Client: What is the starting design, and how does it sit?

Consultant: It is a nanobody against succinate dehydrogenase assembly factor 2 from Candidatus Legionella polyplacis.

Target: MINSILSKRYRKIKWRCRRGILELDLIFRKFVNNNISLLSNKQLFFFEILINYDDQVLFDWFMGYKFPSDKNIQNIIETININNFIYK

Nanobody: QVQLVESGGGLVQAGGSLRLSCAASGYLSRNYIFGWFRQAPGKEREGVAAMTRSGSLQLYADSVKGRFTISRDKGKNTVYLQMDSLKPEDTATYYCAAGVVPRSRARFRQWGQGTQVTVSS

Folding the sequences together gives this model.
Amino acid sequence: MINSILSKRYRKIKWRCRRGILELDLIFRKFVNNNISLLSNKQLFFFEILINYDDQVLFDWFMGYKFPSDKNIQNIIETININNFIYK
Amino acid sequence: QVQLVESGGGLVQAGGSLRLSCAASGYLSRNYIFGWFRQAPGKEREGVAAMTRSGSLQLYADSVKGRFTISRDKGKNTVYLQMDSLKPEDTATYYCAAGVVPRSRARFRQWGQGTQVTVSS
């Protein structure tokens, strides 16, 4: 039961992670493929919020050109960046 | 553009300690990640440790957890790797790296020249 609910949630996330900007598509695919099952409930909650932002907003945030005002959004961006930086 | 200079490498007996330093100069955005990578002969370069510029998050490769500690000096753009309980398999060239997000390692990651660490049995 729990696995079935979580599996459906992961499929929705993976679908939402397809992006129109190549850089974002690569960032999200790498992170999700390596980490989705390891995220805490809080991390997953904010990740789901993050992927609902527009591509240009996300691109600027990930490249460090602009910064979100919400600390939880900034924290999930940093989590994605550090995991993608260090792991294959 | 960021320039990175590593130091602190050397020869050490198994069980010993070394502290690597990486001096960063140039512009660093708030989102920069600092990291240490290593490459042994005949092997691919692998991530060892990373931290956010703020110091809020650190990650370690499983092979070094509990033995290595990444840190930074708040007053300087200097990043450290404290290596304790060293093993012969830790022998490698260690590279400091900094960047925002790797899409292509050559585009977004800046590398130092490397410093050799040799751990003898």

Numbering is sequential along each chain, not an antibody scheme. All structures and outcomes here are computed, and none is confirmed by experiment.

The binder's Ile33, Phe37, Ala50, Leu57 and Leu59 cover a greasy helical face formed by the target's Ile82, Phe85 and Ile86. In CDR2, Ser56 hydrogen-bonds to target Glu78. In CDR3, Val101 rests on target Ile27, Phe62, Met63 and Asn81, while Arg109 holds target Phe85. This design is our first baseline.

Client: Would swapping the baseline for A106R improve our hit?

Consultant: No, it is a lateral change in the predictions. Neither alanine nor arginine makes steady contact from this CDR3 position, so the added charge apparently finds no partner.

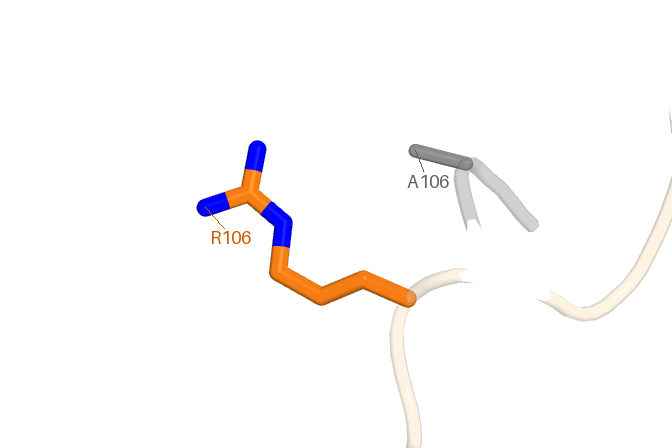
A106R, with the old side chain gray, the new orange, and no target residue (blue in these close-ups) near enough to draw. In every panel, a dashed line is a polar contact in that particular model; the discussion ignores those that don't recur across predictions.

Client: Would G99A bind less well than the baseline?

Consultant: No, it is predicted to bind about as well. The new CDR3 methyl group leans on target Phe85, which glycine only grazed, while binder Val101 leaves target Ile27.

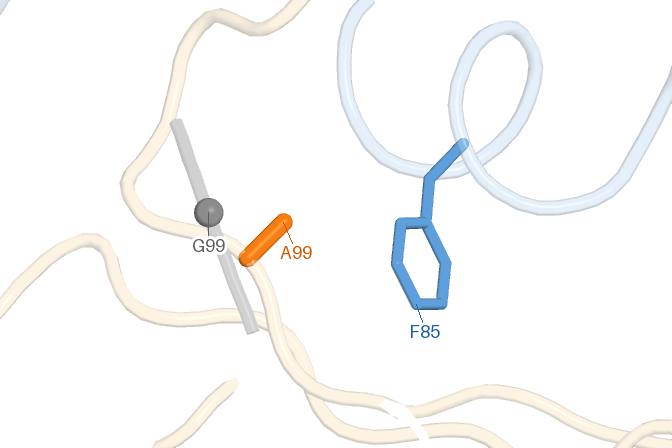
G99A beside target Phe85.

Client: Does the candidate with N31V, F34Y and R109N bind less or more avidly?

Consultant: Far less avidly, by prediction, with no reliable pose. Valine cannot make Asn31's side-chain hydrogen bond to the target's Trp61 backbone, and asparagine may be too short to replace Arg109 on target Phe85. Position 34 only brushed that ring. No edit can be blamed individually.

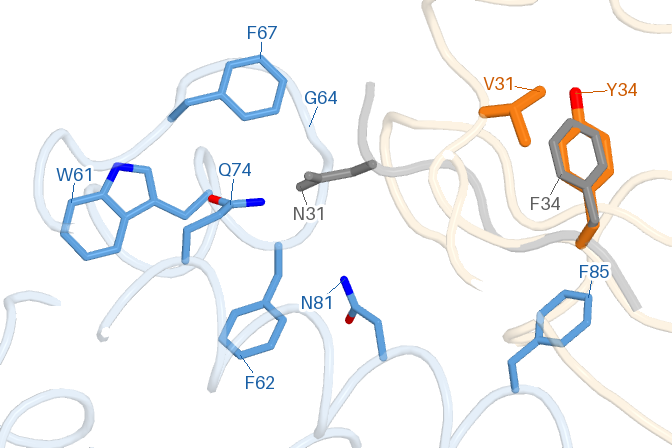
N31V and F34Y laid onto the earlier pose, near target Trp61, Phe62 and Phe85.

Client: Does G99L hurt binding?

Consultant: No, it is predicted to help, and becomes the baseline. Leucine lies against target Phe85. Binder Val101 again leaves Ile27, but now Arg107 forms a salt bridge with target Glu23, touches Met63 and hydrogen-bonds to Asn81. Since alanine also reached Phe85 without benefit, the larger side chain may work partly by repositioning CDR3.

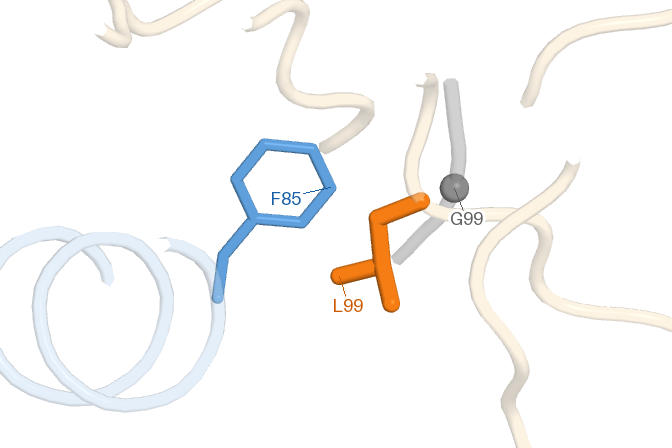
G99L beside target Phe85.

Client: How would you categorise N31D with A97E?

Consultant: As affinity-reducing in the predictions. Binder Asn31, which in this baseline bonds to the target's Phe62 backbone, becomes an acid near target Glu78, where repulsion is plausible. Glu97 keeps alanine's Phe85 contact and pairs with target Lys88, but binder Glu44 loses that same partner, so one salt bridge merely replaces another.

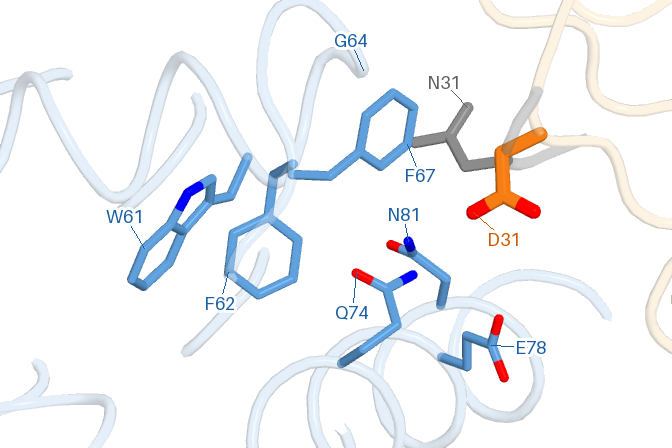
N31D near target Phe62, Gly64 and Glu78.

Client: Is the combination of R30I, A50M and Q58M predicted to be an improvement?

Consultant: No, a large step backward, with no trustworthy pose. Binder Arg30 lay on target Phe67, and Gln58 hardly reached Ile82. Ala50 sat snugly against target Ile82, Phe85 and Ile86, so methionine may crowd that spot, though its effect is not isolated.

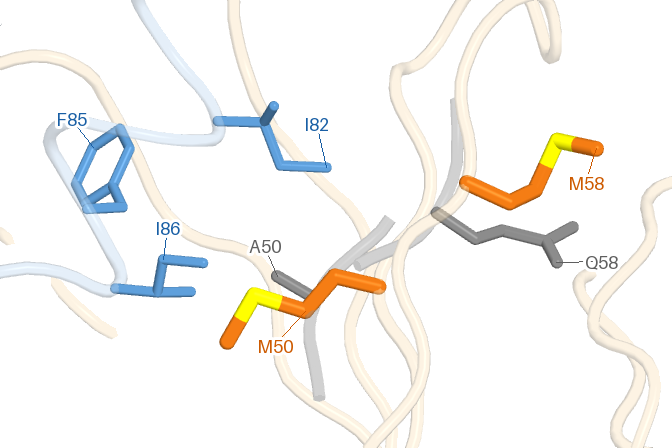
A50M and Q58M by target Ile82, Phe85 and Ile86.

Client: Would switching to L57A, L99V and R107L improve our hit?

Consultant: No, a large predicted setback. Val99 still meets target Phe85, but Ala57 keeps only Ile82, dropping Glu78 and Thr79. Leu107 loses all of arginine's contacts: the Glu23 salt bridge, the hydrogen bonds to Asn81 and the Phe62 backbone, and the packing on Ile27 and Met63. That seems the likeliest cost.

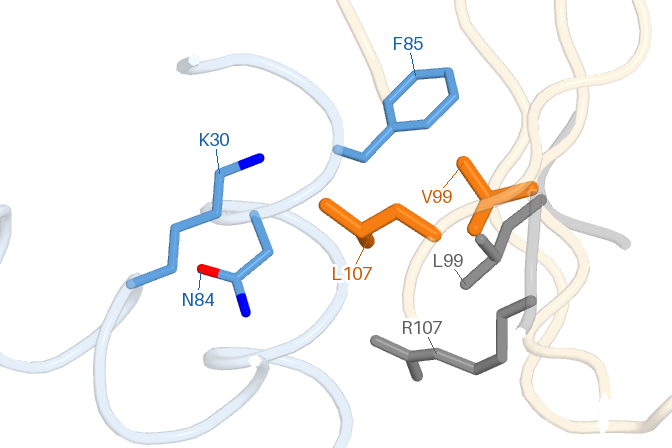
R107L and L99V, with the old binder laid onto the new pose, near target Lys30, Asn84 and Phe85.

Client: Would L57F with R109Y bind less well?

Consultant: Yes, far less well, as modelled. Phe57 trades target Thr79 for Asn75. Tyr109 keeps arginine's Phe85 contacts and adds a bond to the target's Asn84 backbone. These contacts do not explain so large a drop.

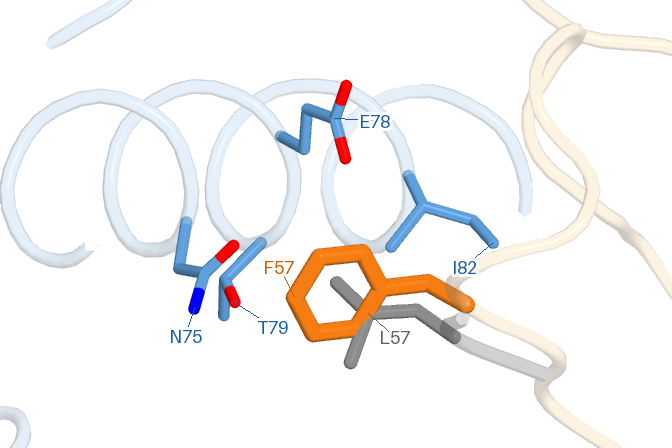
L57F among target Asn75, Glu78, Thr79 and Ile82.

Client: Does S56V with R103K bind less or more avidly?

Consultant: About equally avidly, by prediction, so the baseline stays. Valine gives up Ser56's hydrogen bond to target Glu78, and Lys103 only skims target Tyr65, where Arg103 made a backbone hydrogen bond. Neither bond appears essential here.

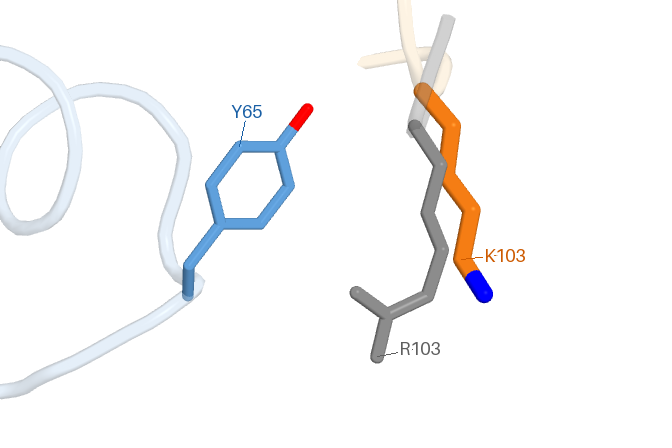
R103K beside target Tyr65.

Client: Do Y32L, F34Y and L57V together hurt binding?

Consultant: No, they are predicted to help, and all three enter the baseline. In CDR1, Leu32 reaches target Met63, a good hydrophobic partner, where tyrosine had no steady contact. Tyr34 remains marginal to Phe85, and Val57 keeps Glu78 and Ile82 while releasing Thr79. Binder Thr52 takes over Ser56's bond to Glu78, and Val101 gains target Tyr65. The credit belongs to the set.

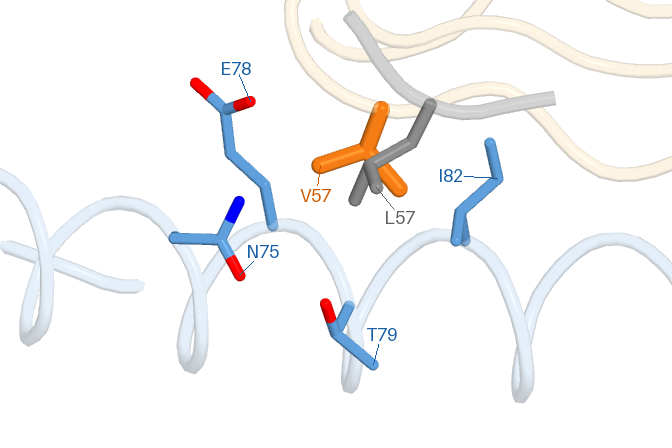
L57V among target Asn75, Glu78, Thr79 and Ile82.

Client: How would you categorise L32A, T52N and L99M together?

Consultant: As predicted to reduce affinity. Asn52 preserves threonine's contacts with target Glu78 and Ile82, and Met99 stays on Phe85, but Ala32 falls short of Met63. CDR2 also loosens: Ala50 leaves Ile82, and Ser54 and Val57 let go of Glu78. Either change could contribute.

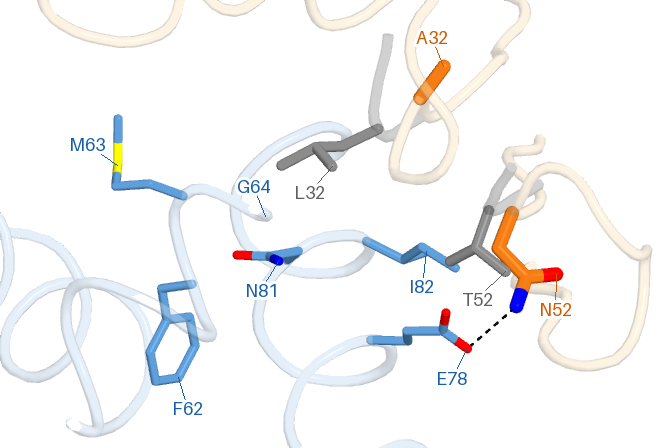
T52N and L32A near target Met63, Glu78 and Ile82.

Client: Is the candidate with L32G, S54V and S56D predicted to be an improvement?

Consultant: No, a step backward. Gly32 has no side chain to offer target Met63, and Val54 lacks the hydroxyl that bonded to Glu78. Asp56, like serine, only grazes that acid. Binder Asn31 gains bonds to the target backbone, apparently without compensating.

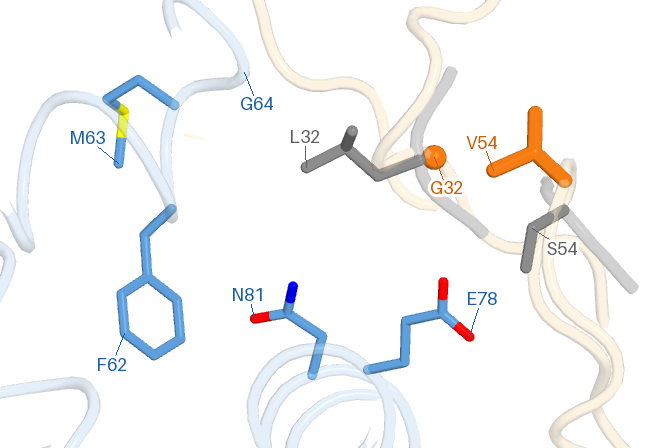
L32G and S54V near target Met63 and Glu78.

Client: Would moving to T52S, V57Y and V101I improve our hit?

Consultant: No, a predicted setback. Ser52 loses threonine's bond to target Glu78 and most of its packing. Tyr57 exchanges Ile82 for Asn75, and Ile101 keeps Met63 but drops Tyr65. Binder Leu32 and Ser54 also disengage, so the cost may be spread over several loops.

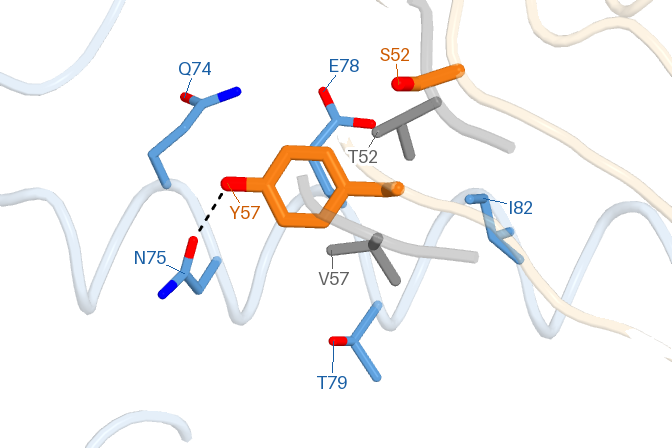
V57Y and T52S by target Asn75, Glu78 and Ile82.

Client: Would Q58I bind less well?

Consultant: No, about as well in the predictions, so it is not kept. Both side chains only brush target Ile82, so the extra hydrophobicity probably has little to bury against. Binder Leu59 slips off Ile86 and Tyr87, while Arg107 adds packing against Glu23.

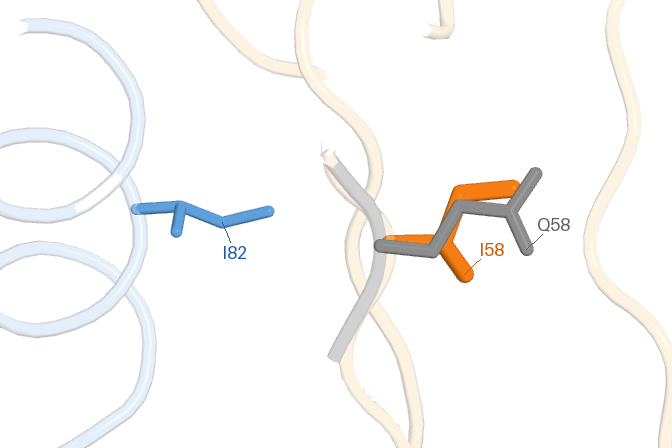
Q58I beside target Ile82.

Client: Does I33V with R105G bind less or more avidly?

Consultant: More avidly, as computed, and both edits join the baseline. The smaller Val33 retains target Asn81, Ile82 and Phe85. Gly105 lightly touches Glu23 and Met63, where arginine had no steady contact. Binder Leu99 gains Asn81, though Leu59 leaves Ile86 and Tyr87. Less bulk may let the loops settle closer, but neither edit is tested alone.

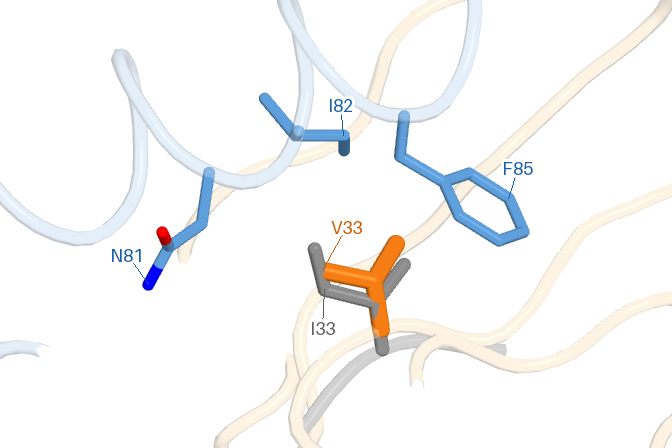
I33V against target Asn81, Ile82 and Phe85.

Client: Do V101P, A106R and R107L together hurt binding?

Consultant: Yes, they are predicted to hurt. Pro101 stays on target Met63, and position 106 remains peripheral to Glu23. Leu107 keeps Ile27 and Met63 but loses arginine's salt bridge and hydrogen bonds, suggesting that packing alone is insufficient there. Binder Arg109 also ends up near the like charge of target Lys30.

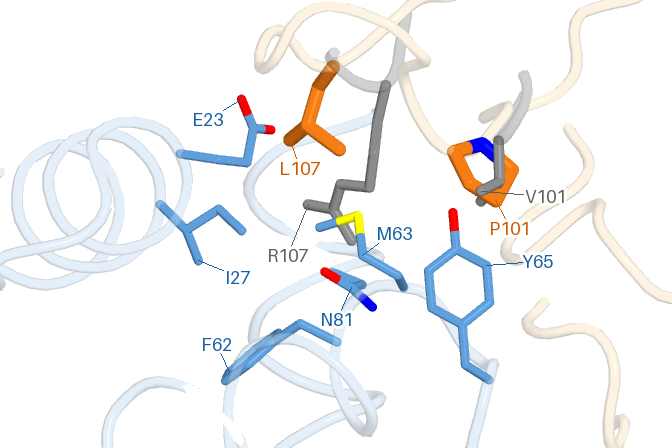
R107L and V101P near target Glu23, Ile27, Met63 and Asn81.

Client: Which design is best overall?

Consultant: The one carrying Y32L, I33V, F34Y, L57V, G99L and R105G. It is predicted to bind far better than the start, with a confidently modelled interface.

Final sequence: QVQLVESGGGLVQAGGSLRLSCAASGYLSRNLVYGWFRQAPGKEREGVAAMTRSGSVQLYADSVKGRFTISRDKGKNTVYLQMDSLKPEDTATYYCAALVVPRSGARFRQWGQGTQVTVSS

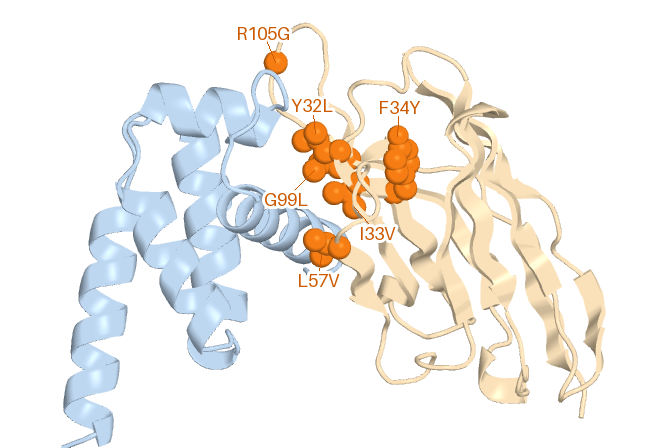
The final complex, with the target pale blue, the binder pale orange and the changed side chains as orange spheres.

Client: What does this target want from a binder?

Consultant: The predictions favor hydrophobic cover for the target's Ile82, Phe85 and Ile86, supplied by binder Val33, Phe37, Ala50, Val57, Leu59, Ala97 and Leu99, with Arg109 on Phe85 and its backbone. Leucine at 99 has the clearest support, since it helps as a lone edit.

They also favor aliphatic side chains at binder 32 and 101 for target Met63, small hydroxyl donors at 52 and 54 for Glu78, and arginine at 107 to link Glu23, Phe62 and Asn81. Positions 56, 58 and 103 look tolerant.

The warnings are less certain, as they come from combined edits. The predictions disfavor shrinking Leu32, replacing Arg107 or Arg109, adding bulk at 50, putting aromatics at 57, and placing an acid at 31 near the target's Glu78.